Target, Sigma cross-reacting protein 27A, a bacterial protein (the sequence may be one domain of it): MDDDLARLTREMHKANKPIGFMCIAPALLPKLLDQQVRLTIGNDPDLGEVIDTMGGEPVICPVDDIVVDGEHKVVTTPAYMLAQSIGEAASGIDKLVSRVLDLTE
Starting binder, a 75-residue minibinder: NNNPNPADADPIILFAAESVSPADYRELVRDIISLAREIARGRMSRREKRRSLLRLGYKILRAMPRRRRELAAAQ

Predicted starting complex, target first:
């Protein structure tokens, strides 16, 4: 992960600000934030086990939906982990953007 | 403030780095940080933030190899 992005993510989380992640990027969160973050990468059980081992909380999520960790203000969606086109991922991304904006105070 | 700290933004979205070329990744990182700075300036309405975040999200998806699942995306 880029050093500037890692710093941005840690600083926003420390300031209790919402962040959104998609595709495989949520797998970075347990180690990046050093917290048991509720997140999704879709439905791959092998990847779910890796996330568990890293100290995260993987949640199965369909392509058109999101997973919200309200405590840590993290919103994730599978995107291309499950979607075969941008159109299939569109609803999940729309929900992710709307929810991170709702979590913004 | 013409160059605010991007971490003052509320909110931002990120992506999976291994899914894009190094050049596309650098451009996306620049776009993410630039949008975070713009949001942190505090002049964007909710509607403007939503539009910009959606545009960023779709740009991220377009940069990913669409044919990765078909084993034809790598070049």

The binder covers a largely greasy patch of the target. At its middle lies the target strand I19, G20, F21 and M22, flanked by helix residues such as L5, L8, M12, I93, V97 and L101. Charged groups sit around it: E11, K17, D94 and D102. The binder lays a short strand, I12 to L14, along the target strand, with backbone hydrogen bonds to G20. Its first helix touches target D2 and L5. Its long second helix runs past L101, V97, I93 and I86 towards Y80 and Q84, with R46 and R50 forming salt bridges to D102 and D94. Structures and binding outcomes alike were computed by a model that judges predicted interfaces; none was measured. Each design below was compared with the reference, the best design so far.

The first design carried D10E/Y25W. The pair was predicted to be strongly damaging, and the reference stayed as it was. In the loop before the binder's strand, D10 had packed on target K17 and T104. On the first helix, Y25 had packed on target D2 and hydrogen-bonded to its backbone. Neither new side chain could be placed with confidence. E10 keeps the negative charge but is longer, while W25 lacks tyrosine's hydroxyl; the design cannot show which change mattered.

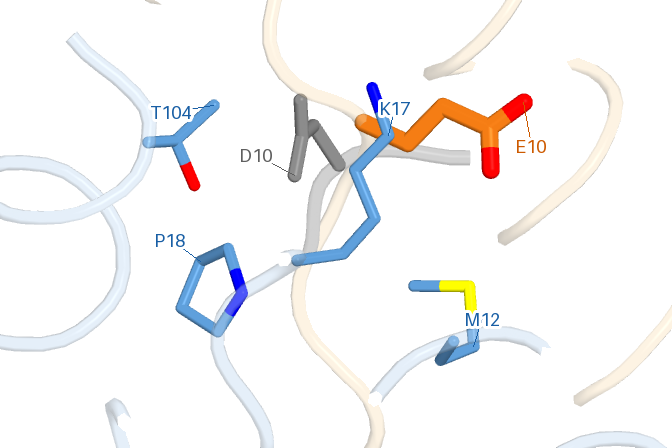
D10E on the binder, with the old side chain in gray, the new one in orange and target residues M12, K17, P18 and T104 in blue. Only one of the repeated predictions is pictured each time, with dashes for its possible hydrogen bonds; some don't hold up in repeat predictions, and the text doesn't count them.

The next design made a single swap in the binder's strand, I12Q. It ranked lower in the prediction and was not carried forward. I12 had packed on target M12 and paired with G20 through its backbone. Q12 lost both and sat loosely near target L47 and V50, while nearby loop contacts to E11, K17 and P18 also disappeared. A likely reason is that a polar side chain suits this greasy spot poorly.

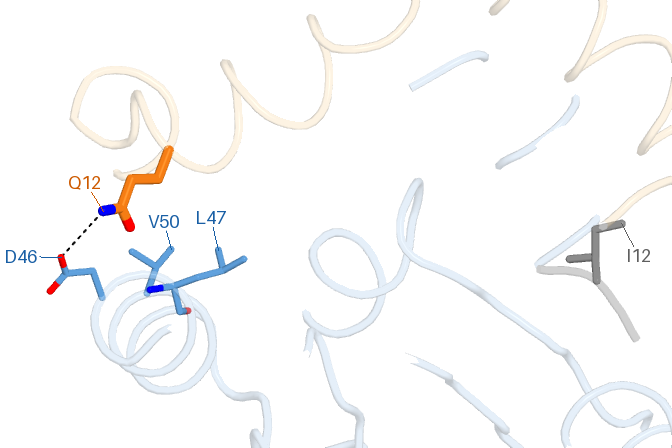
I12Q, with the old binder laid onto the new pose, near target residues D46, L47 and V50.

I12V/F15Y followed, and predicted affinity hardly moved, so the reference was kept. V12 packed on target I19 and V100 but lost the backbone pairing with G20. Just after the strand, F15 had made only light contact with the target; Y15 packed on M1, L5, F21, A25 and L28. Meanwhile the neighboring P11 lost its packing on P18, V100 and L101. The gains at 15 may have offset the losses elsewhere, though the pair cannot prove it.

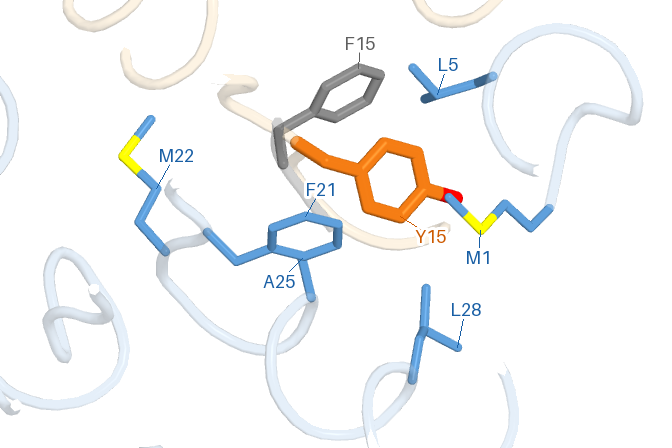
F15Y beside target residues M1, L5, F21, M22, A25 and L28.

A7S/L14A/A16S was predicted to be tolerated, with no real gain, and the reference did not change. In the loop, S7 kept A7's packing on target E11 and its backbone hydrogen bond to K17, and added a hydrogen bond to E11. In the strand, A14 held the pairing with G20 and the packing on F21, but exchanged T9 for L5. S16 still packed on A25 and also reached I24. All three side chains are small, which may be why the interface changed so little.

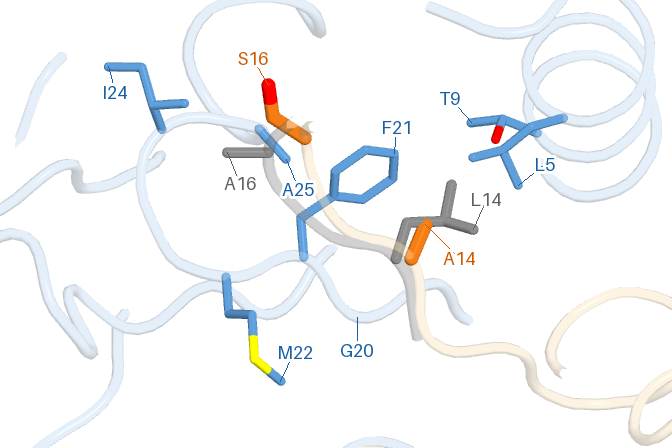
L14A and A16S beside target residues L5, T9, G20, F21, M22, I24 and A25.

P11A/Y58R came out ahead in the prediction and became the new reference. In the loop, P11 had packed on target P18, V100 and L101; A11 made only light contact there. On the second helix, Y58 had packed on target I86 and A90, whereas R58 had no steady partner. Contacts from D10 to K17 and from I13 to L96 were lost too. The listed contacts therefore do not explain the gain, nor do they show which swap supplied it.

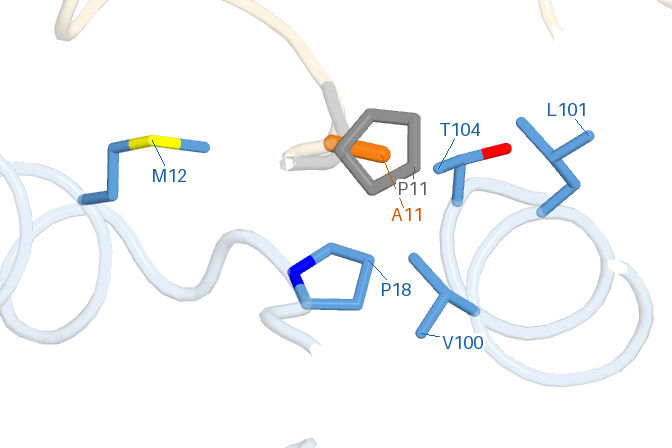
P11A beside target residues M12, P18, V100, L101 and T104.

On this new reference, I12Q/A16S/P65I left predicted affinity about level, and it was not adopted. This time Q12 kept the packing on target M12 and the backbone pairing with G20. S16 packed on I24 and A25 and hydrogen-bonded to A25's backbone. Far along the second helix, P65 had no steady target contact, while I65 packed on S85. Any cost of the polar Q12 may have been balanced by the other two swaps, but this design alone could not settle that.

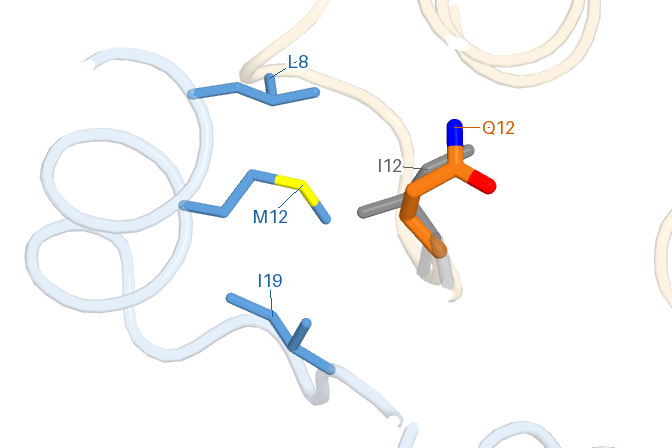
I12Q, from the design that also carried A16S and P65I, beside target residues L8, M12 and I19.

I12Q was then tried alone on the same reference, and predicted affinity fell. The reference stood. Q12 again packed on target M12 and paired with G20, so its own contacts looked intact; the listed loss was L61's packing on I86, farther away. The likely fault is the polarity of glutamine among greasy neighbors. Set against the previous design, this suggests that A16S and P65I together made up for the swap.

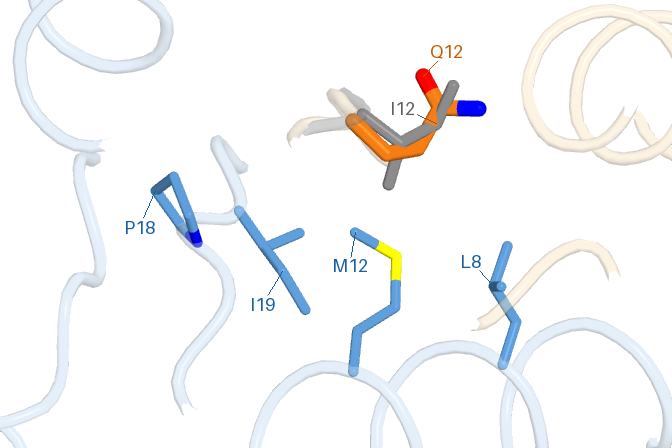
I12Q as a single swap beside target residues L8, M12, P18 and I19.

L14A, also alone, was predicted to be tolerated, with the reference unchanged. L14 had packed on target I19 and F21 and paired with G20. A14 lost I19 but kept F21 and the G20 pairing, and added a backbone hydrogen bond to M22. Nearby, P6 and I12 both gained packing on L8. These gains may have paid for the smaller side chain.

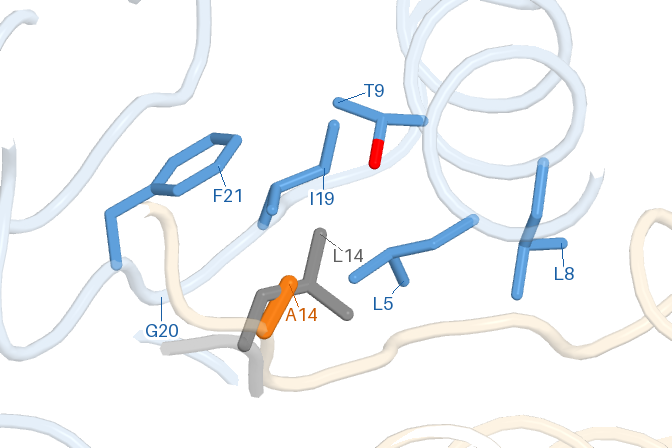
L14A beside target residues L5, L8, T9, I19, G20 and F21.

G57L, in the middle of the second helix, came out behind in the prediction and was dropped. G57 had only brushed target M22 and I93, while L57 packed firmly on both. I13 also gained L96 and V97, and L14 traded I19 for T9. On contacts alone this should have looked like an improvement, so they do not explain the drop.

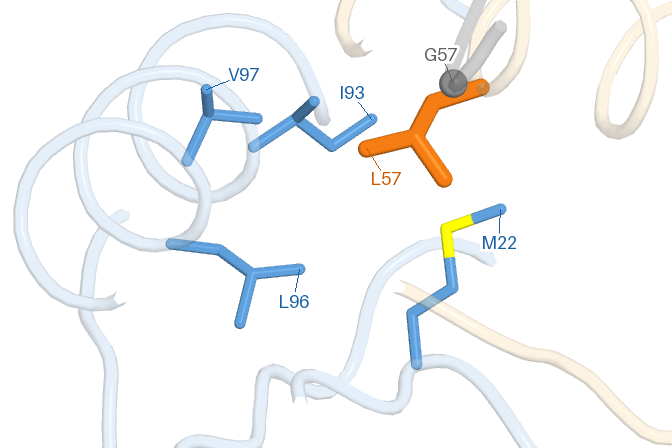
G57L beside target residues M22, I93, L96 and V97.

L14M/A16S/P65I was predicted to be advantageous, and all three swaps passed into the new reference. In the strand, M14 gave up I19 but packed on target L5, L8, T9 and F21, and paired with both G20 and M22. S16 kept its packing on A25. I65 packed on Y80 and I86, where P65 had held nothing steadily, and nearby R68 gained contact with Y80. Methionine's long, greasy side chain may suit the pocket around L5 and L8, but the credit cannot be divided among the three.

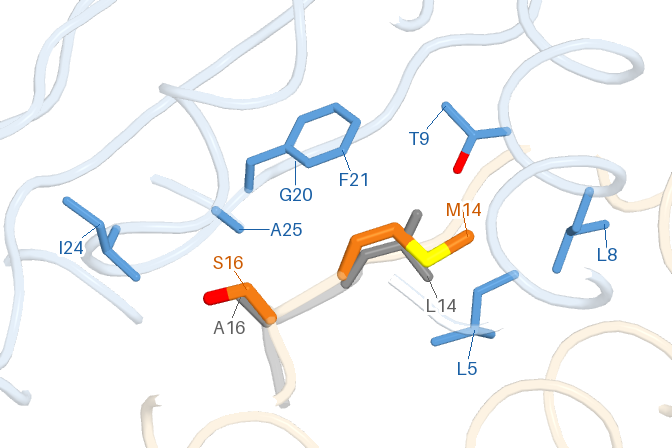
L14M and A16S beside target residues L5, L8, T9, G20, F21, I24 and A25.

A7Q/D10E/K49P was predicted to be severely damaging, and the reference held. A7 had packed on target E11, D10 on T104, and K49, on the second helix, had lightly touched L101. None of the replacements could be placed with confidence. Proline tends to disrupt helices, so K49P is one plausible culprit, but the three changes were not separated.

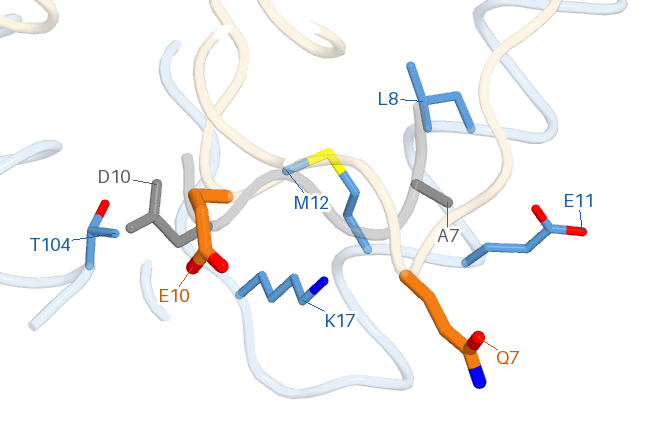
A7Q and D10E beside target residues L8, E11, M12, K17 and T104.

I65W, a single swap near the end of the second helix, ranked higher in the prediction and became the reference. I65 had packed on target Y80 and I86; W65 stayed on Y80 and exchanged I86 for Q84. M14's backbone bond to M22 was lost, yet the design still gained. Tryptophan's broad aromatic surface probably suits a site beside a tyrosine.

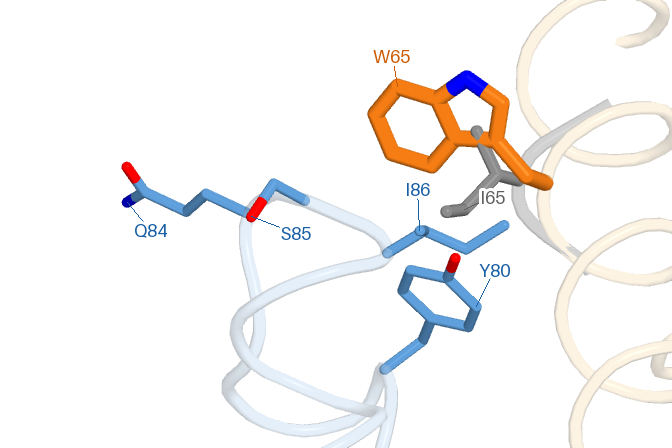
I65W beside target residues Y80, Q84, S85 and I86.

For L53M/R68L, predicted affinity fell, and neither swap was kept. Both lie on the second helix. M53 packed on the same target residues as L53, V97 and L101. L68 still packed on Y80 but lost the hydrogen bond that R68's side chain had made to the backbone of A83. Leucine cannot replace that bond, which may account for some of the fall, although W65 also lost Q84 and the swaps were not tested apart.

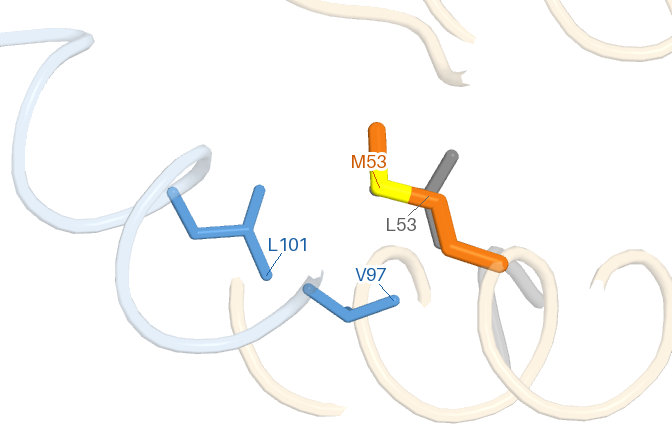
L53M beside target residues V97 and L101.

A7E/D10N was predicted to be strongly damaging, so the reference remained. A7 had packed on target E11, but E7 had no steady contact. D10 had packed on T104, while N10 only grazed M12, K17 and P18. M14 also lost L8 and T9. Placing a negative charge near E11 may have been unfavorable, though D10N could have contributed as well.

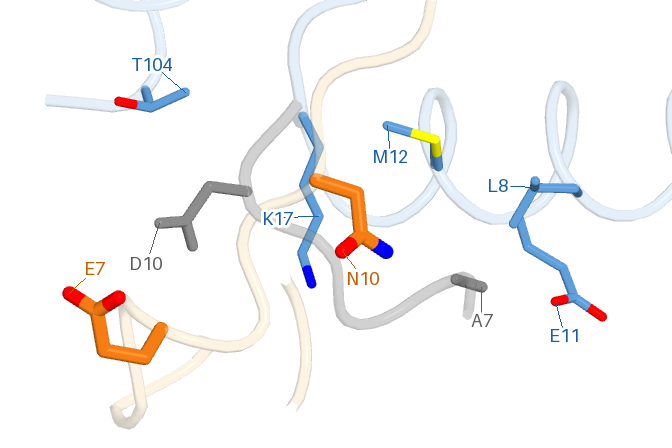
A7E and D10N beside target residues L8, E11, M12, K17 and T104.

A11G/W65I came out behind in the prediction, and the reference kept A11 and W65. G11 made the same light contacts with target M12, P18, V100 and T104 as A11 had. I65 returned to Y80 and I86, giving up Q84. Losing the aromatic surface at 65 probably explains at least part of the fall, since the reverse swap had helped by itself; the effect of glycine stays open.

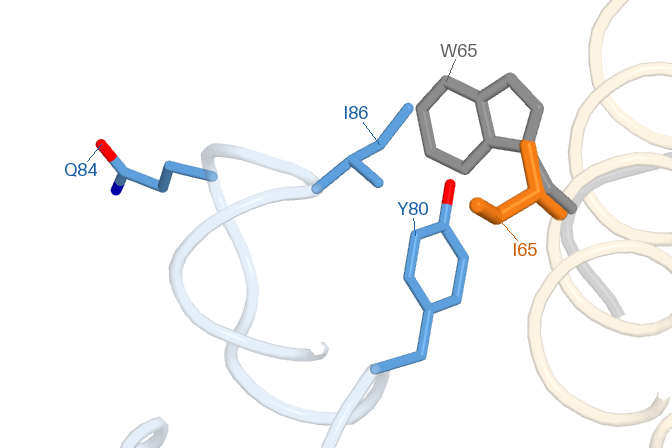
W65I beside target residues Y80, Q84 and I86.

A11I/M14A/F15V was predicted to be far worse than the reference and was not adopted. I11 packed on target V100, L101 and T104, more firmly than A11 had. A14 kept L5 and F21 but lost L8 and T9, while V15 made only light contact, as F15 had. W65 also lost Y80. The shorter side chain at 14 may have cost packing, but the three swaps cannot be told apart.

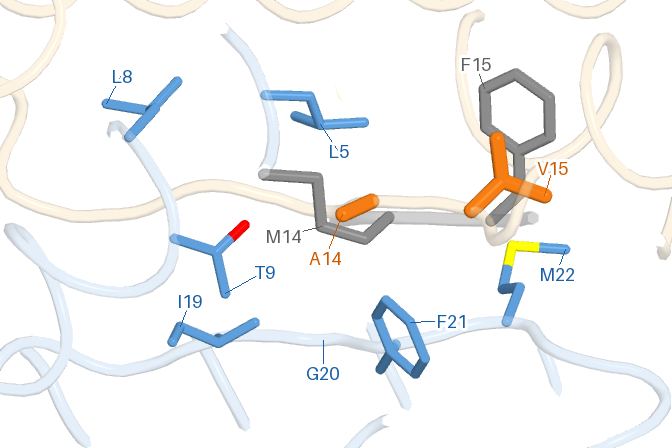
M14A and F15V beside target residues L5, L8, T9, I19, G20, F21 and M22.

The overall best was therefore the reference set by I65W. It differs from the starting binder by P11A, L14M, A16S, Y58R and P65W, the last reached by way of isoleucine, and its predicted affinity is far higher than the start's.

Final binder: NNNPNPADADAIIMFSAESVSPADYRELVRDIISLAREIARGRMSRREKRRSLLRLGRKILRAMWRRRRELAAAQ

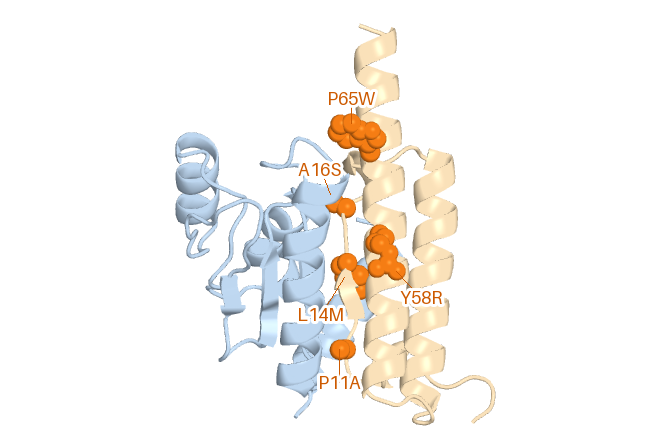
The whole final complex, with the target in pale blue, the binder in pale orange and the side chains that differ from the start as orange spheres.

For this target, the predictions favor a binder strand that pairs with G20 and fills the grease around it. Position 12 wants a greasy side chain: glutamine alone lowered predicted affinity on two different references, and valine, tried only with F15Y, gave no gain. Position 14 tolerated alanine, while methionine, which reaches L5, L8, T9 and F21, arrived in a winning combination. Serine at 16 was never tested alone, but fitted beside A25 each time.

At the far end of the second helix, position 65 has the clearest lesson: a large aromatic side chain against Y80 and Q84 was favored over isoleucine. Nearby, R68 is best kept for its bond to the backbone of A83, though its loss was tested only alongside L53M. Position 57 favors glycine over leucine, even though leucine made more contact.

The loop facing E11, K17 and T104 calls for caution. Serine at 7 was tolerated in company, whereas glutamine and glutamate there appeared only in designs that fell sharply. Every design that replaced D10 also fell sharply, but always with other changes present, so keeping D10 is prudent rather than proven. Alanine at 11 came in with a gain, and neither glycine nor isoleucine was tested there alone.

Some of the framework went untested. R46 and R50 face the acidic D102, E105 and D94, where positive charge makes sense, and L54 and L61 lie against greasy helix residues around I93. Keeping these is reasonable. The broader caution is that added contact did not reliably mean higher predicted affinity, so each swap is best judged alone where possible.